The chemical problem at this site is to fit a surface that mixes hydrocarbon side chains, polar backbone groups and charges, where any polar group stripped of water needs a new partner. The target is an RNA-binding S4 domain-containing protein from Oscillospiraceae, possibly just one domain of it, and the binder is a nanobody. All structures and binding effects here are computed, not measured.

Target sequence: MERISVKITTEYIKLDSLLKFAGIAETGGHAKEIVQEGDCLVNGETCTQRGKKIRPGDEVTVGDYVLEVSHGH

Starting binder: EVQLQASGGGLVQAGGSLRLSCAASRSLALFGAMGWYRQAPGKQRELVASISLVGKTKYPDSVKGRFAISRDNAENTVYLQMNSLKPEDTAVYYCNTPDILGEEFWGQGTQVTVSS

A model of the two together, with the target as the first chain:
């Protein structure tokens, strides 16, 4: 598992937007498929809600990656 | 304020190599994908390499196999390794993420000159 730091300046980023931002998904449709097929864990639990709000302190596991979300100021 | 500063250019003979560096004033984790661009006199700026936050890379055919982009998020630096350089690679090279920073944030760039 590779751990990737993601910094956001907003209160949250939606799960599908996070996958696009990180480059795991190239399109919103691809991100939607990844989430709805149950390929994402949010803080260790499967999440199929593409609009799930991901906040600083959350971890998203998808494929070979762990996205560590933190505040960028 | 975000600043991206490209460096490492110079004069090199055809067939040679150069490694460019792009230092960011803020964490690269804020920008997601990063890219290297170049502009020769009288030509439009073109993308020559991009790298996503997770490390996926893309290159146009004109440089594929010769250029390699990498990123070091811990050092807030993006690199462009340029091998087998040709005179047509002569340009000012810029690093940017225009999808995030907008088209206005083109810094000074670094001159690469390839002589035959």
């Amino acid at each position: 598992m590779e751990r990737i730091s993601v910094k956001i300046t907003t209160e949250y980023i939606k799960l599908d937007s996070l996958l696009k931002f990180a480059g795991i998904a190239e399109t919103g449709g691809h991100a939607k498929e990844i989430v709805q097929e149950g390929d994402c864990l949010v803080n260790g639990e499967t999440c199929t809600q593409r609009g799930k709000k991901i906040r600083p302190g959350d971890e998203v596991t998808v494929g070979d990656y762990v996205l560590e979300v933190s505040h960028g100021h | 304020e975000v600043q991206l500063q490209a460096s490492g250019g110079g004069l090199v003979q055809a067939g040679g190599s150069l490694r460019l560096s792009c230092a960011a004033s803020r964490s690269l984790a804020l920008f997601g994908a990063m890219g290297w661009y170049r502009q020769a006199p009288g030509k439009q700026r073109e993308l020559v390499a991009s790298i996503s936050l997770v490390g996926k890379t893309k290159y146009p055919d004109s440089v594929k196999g010769r250029f390699a982009i990498s990123r070091d998020n811990a050092e807030n630096t993006v690199y462009l390794q340029m091998n087998s350089l040709k005179p047509e690679d002569t340009a000012v090279y810029y690093c940017n993420t225009p999808d995030i920073l907008g088209e206005e944030f083109w810094g000074q760039g670094t001159q690469v000159t390839v002589s035959s």

Numbering runs sequentially along each chain, not by an antibody scheme. Every mutation is made in the binder, on the running best, which begins as the starting design.

## Positions 26 and 29

The first variant has glycine in place of Arg26 and glutamine in place of Ala29, both in CDR1. Arg26 hydrogen-bonds to the backbone of target Gly72. Ala29 lies against target Ser5, Val6 and Lys7, making a backbone hydrogen bond with Lys7. The modelled interface is plausibly less stable afterward. Gly26 has no lasting contact, Gln29 meets only target Thr9, and the binder's Ser27 and Val54 also lose packing. The lost hydrogen bonds may explain this, but either mutation could be responsible.

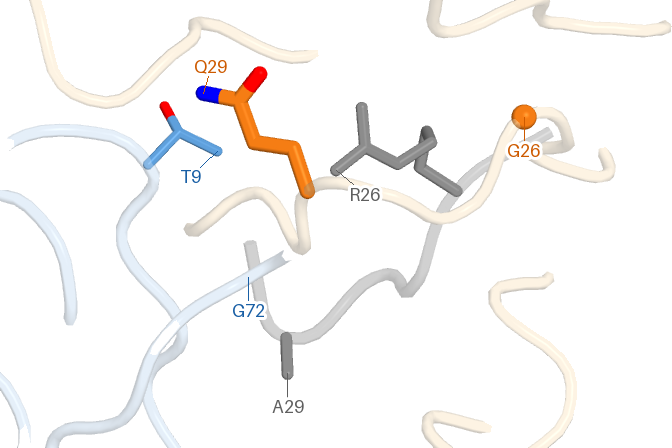
Mutations at 26 and 29 near target Thr9 and Gly72, with the old binder overlaid on the new pose: old side chains gray, new ones orange, target residues blue. Here and below, any dashes link polar atoms that lie close in one sampled model; only those that persist from model to model count as bonds in the text.

## Positions 31 and 53

Valine goes in place of Phe31, which grazes target Phe21, and arginine in place of CDR2's Leu53, which rests on target Ile4, Val6 and Ala22. The result is likely a far poorer binder than the running best. No reliable pose emerges. A charge on that nonpolar patch is a reasonable suspect, though the pair does not isolate it.

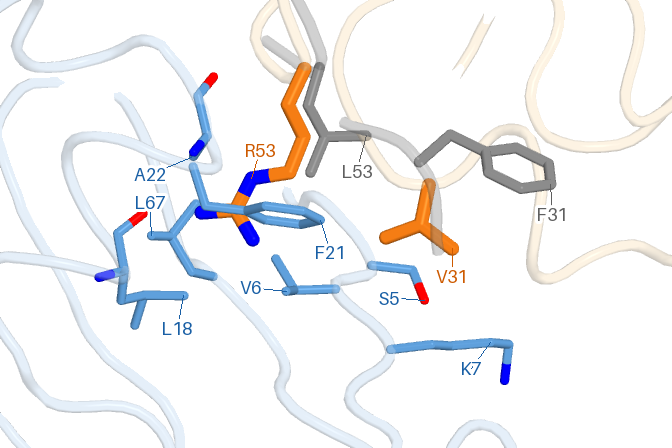
Val31 and Arg53 overlaid on the earlier pose, near target Val6, Phe21 and Ala22.

## Positions 26 and 32

This variant has leucine in place of Arg26, the hydrogen-bond partner of target Gly72, and serine in place of Gly32, which brushes target Phe21. For binding, the pair is predicted to be very harmful. The binder's placement becomes uncertain. Leucine's side chain cannot donate a hydrogen bond and serine needs more room than glycine, so either could matter.

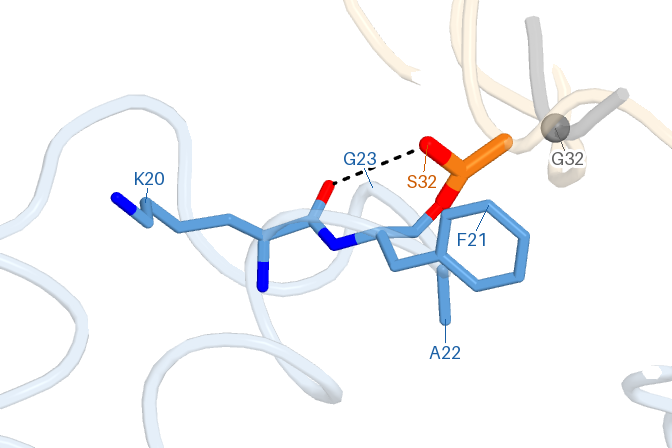
Serine in place of Gly32, near target Lys20, Phe21 and Ala22.

## Position 32

Aspartate in place of Gly32 puts a charge at the light contact with target Phe21. It is expected to weaken binding greatly. With no dependable pose to inspect, crowding or strain in the loop is only an inference.

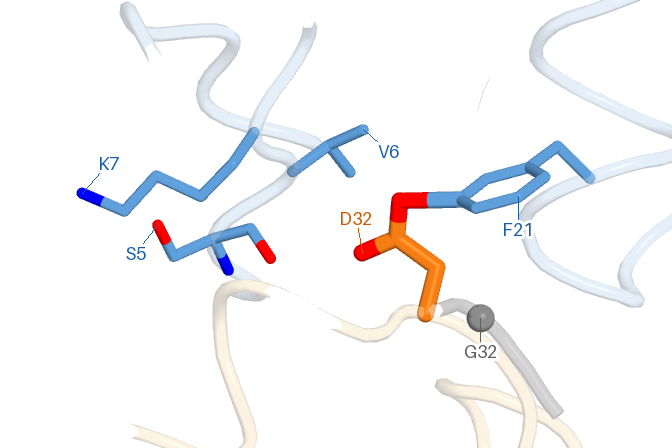
Aspartate in place of Gly32, near target Val6, Lys7 and Phe21.

## Positions 26 and 30

Asparagine goes in place of Arg26, which bonds to target Gly72, and lysine in place of Leu30, which leans on target Lys7 and Gly72. For binding, the computed effect is strongly detrimental, and the complex has no settled arrangement. Asparagine may be too short, or the new lysine may repel target Lys7.

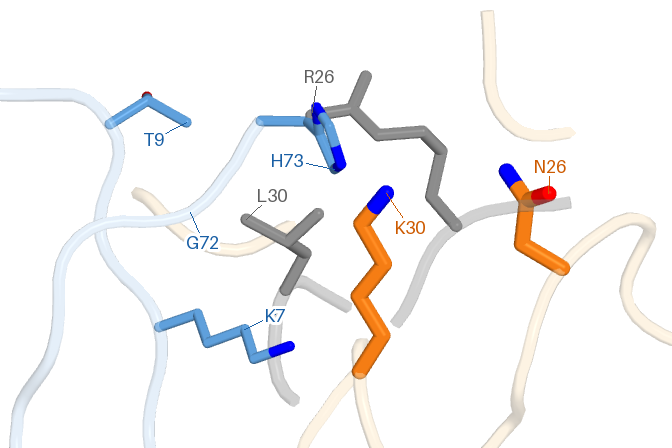
Asn26 and Lys30 with target Lys7, Gly72 and His73.

## Position 53

Phenylalanine in place of Leu53 offers a ring to target Ile4, Val6 and Ala22, which the leucine covers. The predicted interface is plausibly far less stable, with no trustworthy pose. Both side chains are hydrophobic, so size and shape probably matter here too.

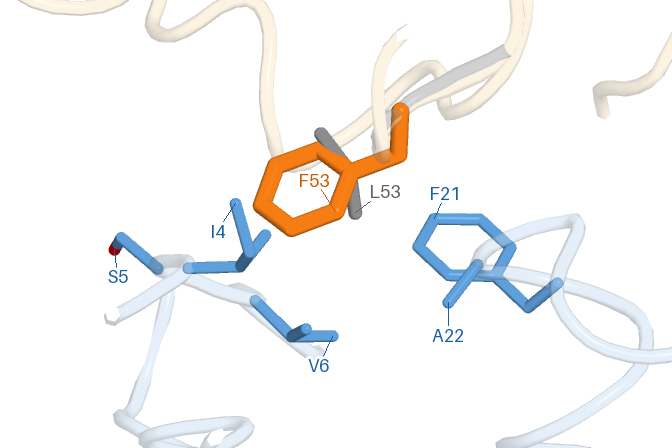
Phenylalanine in place of Leu53, overlaid on the earlier pose by target Ile4, Val6 and Ala22.

## Positions 52 and 100

Alanine goes in place of CDR2's Ser52, which skims target Ala22 and Gly23, and valine in place of CDR3's Ile100, which has no lasting target contact. This is likely a better binder than the running best, and both mutations are carried forward. Contacts at these positions stay the same, so they neither explain the gain nor show which mutation supplies it.

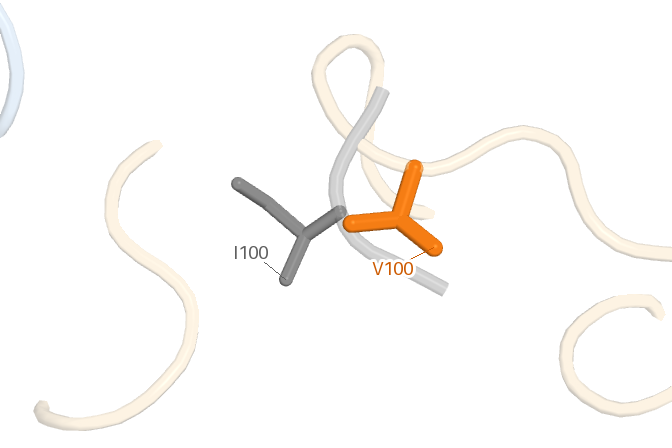
Valine in place of Ile100, with no target residue near enough to draw.

## Positions 54 and 56

This CDR2 variant has glutamate in place of Val54 and tyrosine in place of Lys56. Val54 sits against target Ala22, Gly23, Ile24 and Tyr65, making a backbone hydrogen bond with Ala22, while Lys56 lightly meets target Gly23 and Ile24. The pair is predicted to do great harm to binding. No convincing pose remains. Burying a carboxylate in valine's nonpolar surroundings could be costly, but the tyrosine may contribute.

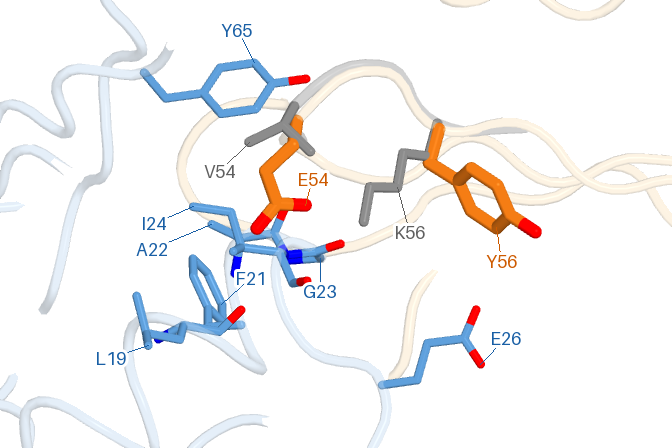
Glu54 and Tyr56 overlaid on the earlier pose, near target Ala22, Ile24 and Tyr65.

## Position 32

Methionine in place of Gly32 brings a flexible, nonpolar chain to the slight contact with target Phe21. It is expected to weaken binding sharply, and the pose is again unresolved. Since methionine is uncharged, aspartate's charge is unlikely to be the whole problem at this position.

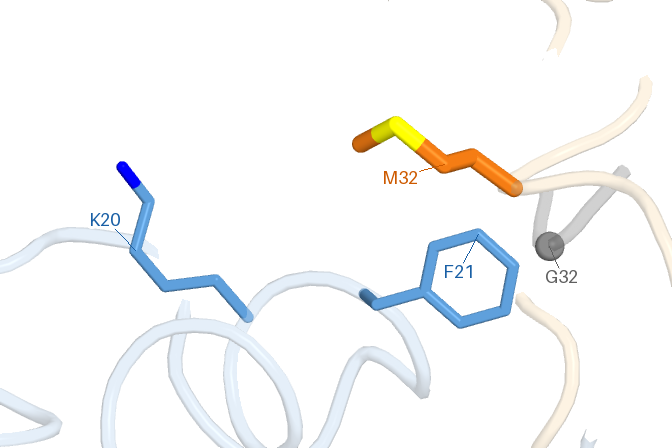
Methionine in place of Gly32, beside target Lys20 and Phe21.

## Position 30

Isoleucine in place of Leu30 moves the branch point of a side chain that rests on target Lys7 and Gly72. For binding, this is predicted to be highly detrimental. Ile30 only grazes target Lys7 and Phe21. The binder's Ala29 also loses target Val6, and its Leu53 loses target Phe21. Branching next to the backbone may shift the loop and loosen the wider fit.

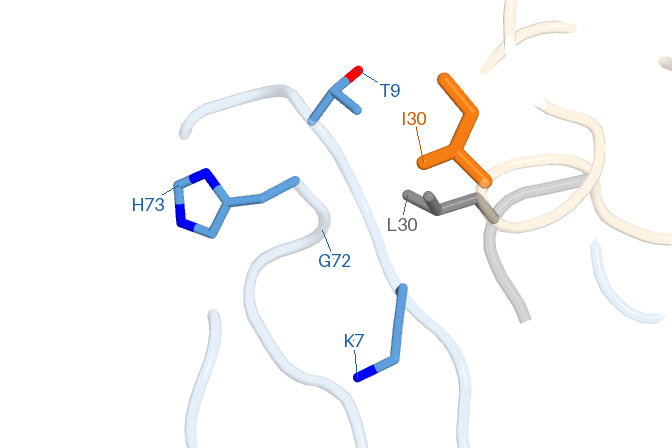
Isoleucine in place of Leu30, near target Lys7, Thr9 and Gly72.

## Position 53

Aspartate goes in place of Leu53, which in the running best contacts target Ile4, Val6, Phe21 and Ala22. The modelled interface is plausibly much less stable, and no pose can be trusted. Together with the arginine and phenylalanine variants, this suggests a patch that needs nonpolar character and a close fit.

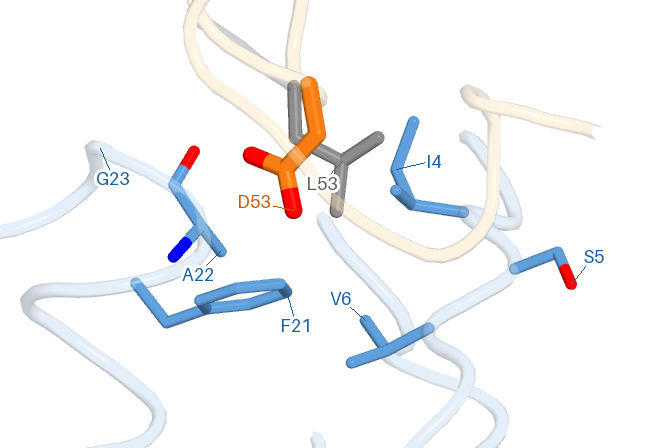
Aspartate in place of Leu53, overlaid on the earlier pose by target Ile4, Val6 and Phe21.

## Position 29

Glycine in place of Ala29 removes the methyl group from a residue that lies along target Ser5, Val6 and Lys7 and bonds to the Lys7 backbone. The variant is likely a poorer binder than the running best. The hydrogen bond survives but the packing disappears, suggesting that a small side chain adds useful contact against this strand.

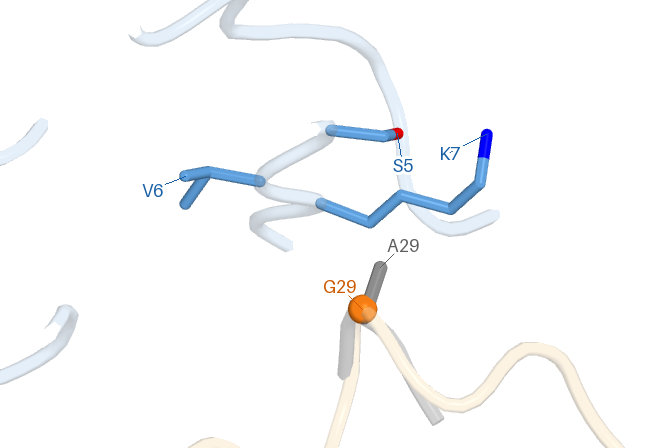
Glycine in place of Ala29, beside target Ser5, Val6 and Lys7.

## Position 31

Valine in place of Phe31, now alone, shrinks a residue that grazes target Phe21. The computed effect on binding is harmful. Val31 keeps the light contact, but the binder's Leu53 loses target Val6 and its Val54 loses target Gly23. The ring may therefore help position CDR2. The loss is milder than when Arg53 accompanied this mutation, which points to a further cost from the arginine.

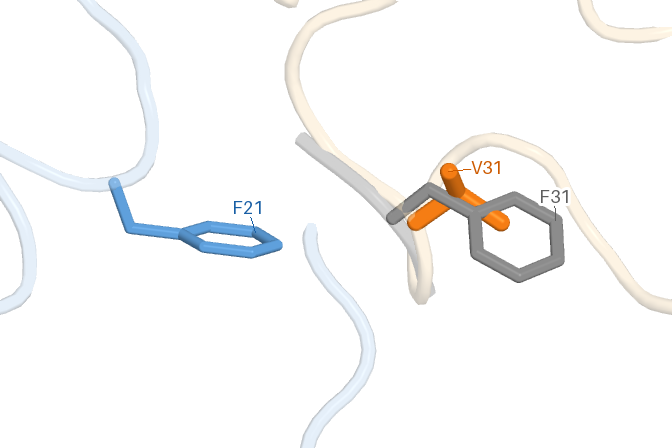
Valine in place of Phe31, near target Phe21.

## Position 32

Isoleucine in place of Gly32 sets a branched side chain at the edge of target Phe21, which glycine only brushes. It is expected to weaken binding severely, leaving no credible pose. Polar, charged and nonpolar replacements have now fared alike, although serine was not tried alone. The position may lack room, or need a backbone shape that glycine adopts most easily.

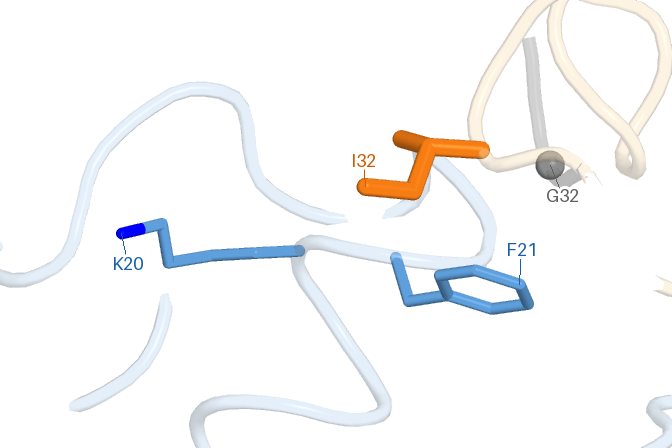
Isoleucine in place of Gly32, overlaid on the earlier pose by target Lys20 and Phe21.

## Position 27

Histidine goes in place of CDR1's Ser27, which lies against target Lys7. For binding, the mutation is predicted to be beneficial, and it joins the running best. His27 keeps the same partner. Its ring may cover more of the lysine's hydrocarbon stem, though no new contact confirms this.

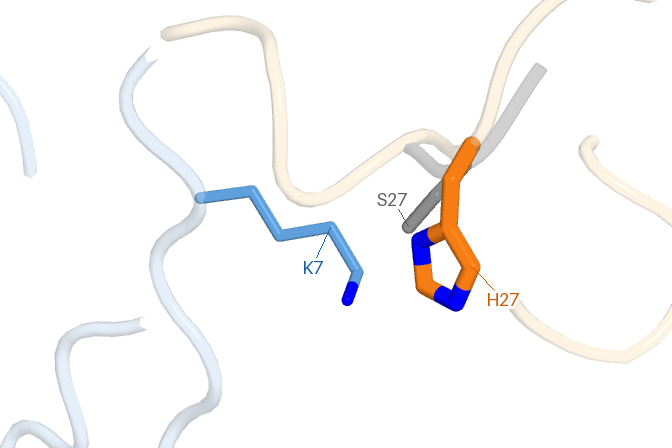
Histidine in place of Ser27, beside target Lys7.

## Positions 31 and 54

Tyrosine goes in place of Phe31, which grazes target Phe21, and threonine in place of Val54, which contacts target Ile4, Ala22, Gly23, Ile24 and Tyr65 and bonds to the Ala22 backbone. The predicted interface is plausibly far less stable. Tyr31 still grazes target Phe21, but Thr54 keeps only target Tyr65.

The binder's Ala33 and Leu53 gain backbone hydrogen bonds to target Phe21 and Ala22, respectively, and its Ala52 settles against target Gly23. Meanwhile its Arg26, His27 and Ala29 lose target Gly72, Lys7 and Ser5. Either added hydroxyl could drive this apparent shift, and the new bonds do not seem to repay the losses.

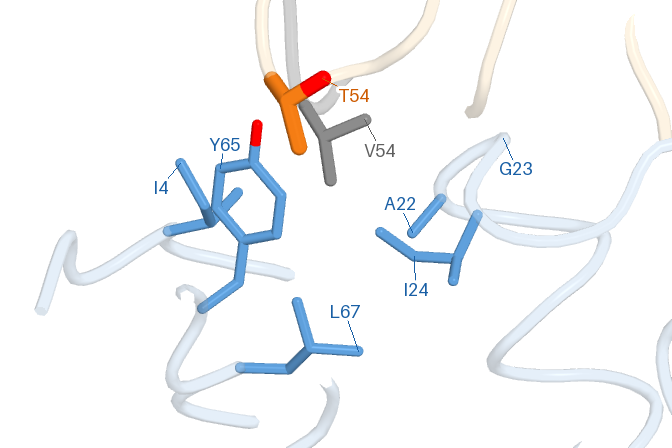
Threonine in place of Val54, among target Ile4, Ala22, Ile24 and Tyr65.

## Position 31

Tryptophan in place of Phe31 enlarges the ring that skims target Phe21. The variant is likely a much poorer binder than the running best. Trp31 rests on target Lys7 instead, and the binder's Arg26 loses its bond to target Gly72. With smaller and larger replacements both disfavored, phenylalanine may be the size that holds the loops in position.

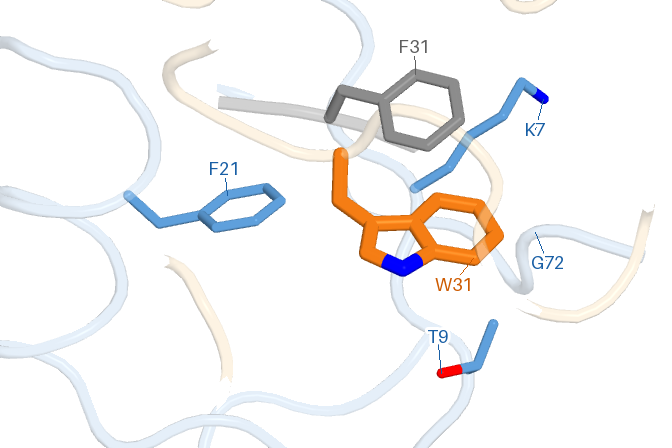
Tryptophan in place of Phe31, near target Lys7, Phe21 and Gly72.

## Position 98

Glycine goes in place of CDR3's Pro98, which has only a faint contact with target Phe21. The modelled effect on binding is beneficial, and the mutation is kept. The faint contact persists and the binder's Val54 loses target Gly23, so the contacts do not account for the gain. Removing proline's backbone constraint may let CDR3 settle more comfortably.

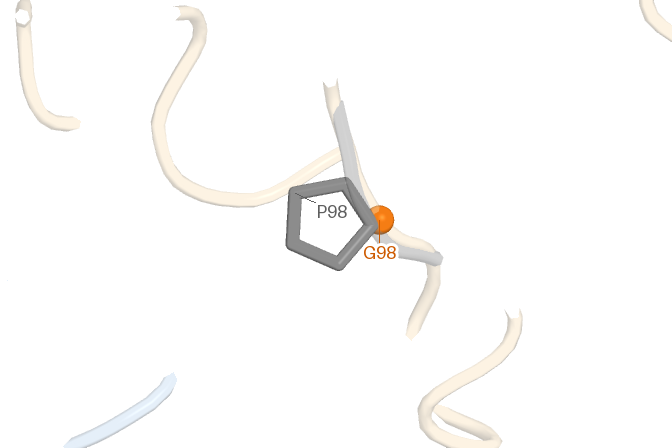
Glycine in place of Pro98, with no target residue close enough to show.

## Position 29

Serine goes in place of Ala29, which now lies against target Ser5 and Lys7 and bonds to the Lys7 backbone. It is expected to leave binding about as it is, and alanine stays. Ser29 preserves those contacts and adds a hydrogen bond to the backbone of target Ser5. That bond may only repay the cost of taking the hydroxyl out of water.

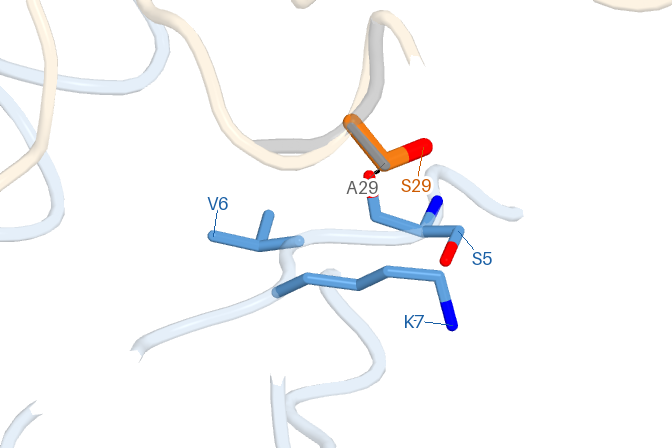
Serine in place of Ala29, beside target Ser5, Val6 and Lys7.

## What the predictions favor

The overall best carries His27, Ala52, Gly98 and Val100. It is predicted to bind far better than the starting design, with a confidently modelled interface.

Final binder: EVQLQASGGGLVQAGGSLRLSCAASRHLALFGAMGWYRQAPGKQRELVASIALVGKTKYPDSVKGRFAISRDNAENTVYLQMNSLKPEDTAVYYCNTGDVLGEEFWGQGTQVTVSS

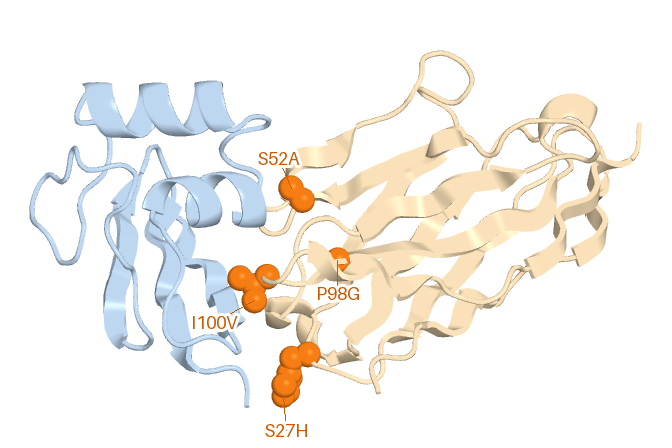
The final complex, with the target pale blue, the binder pale orange and side chains that differ from the start as orange spheres.

In CDR1, the predictions favor a small side chain, alanine or serine, at binder position 29, where the backbone pairs with target Lys7. Histidine at 27 and leucine at 30 rest against that same lysine. The binder's Arg26 bonds to target Gly72 and seems worth keeping, though it was never mutated alone. Phenylalanine at 31 and glycine at 32 are preferred despite their slight contacts, probably for shaping the loop.

In CDR2, the predictions favor compact aliphatic side chains. Leucine at 53 covers target Val6, Phe21 and Ala22, valine at 54 covers target Ile4, Ala22, Ile24 and Tyr65, and both bond to the Ala22 backbone. Alanine at 52 is favored only as a pair with valine at 100, while glycine at 98 helps on its own. In the final model, the binder's Val100 meets target Ile8, Ile13 and Phe21, its Leu101 meets target Thr10, and its Lys58 forms a salt bridge with target Glu26. No variant isolates the worth of those contacts.

The predictions argue against a side chain at binder position 32, a charge or aromatic ring at 53, isoleucine at 30, glycine at 29 and resizing the ring at 31. Polar replacements at 54 also look unfavorable, though they were tested only in pairs. Overall, this target appears to want closely fitted nonpolar side chains around intact backbone hydrogen bonds.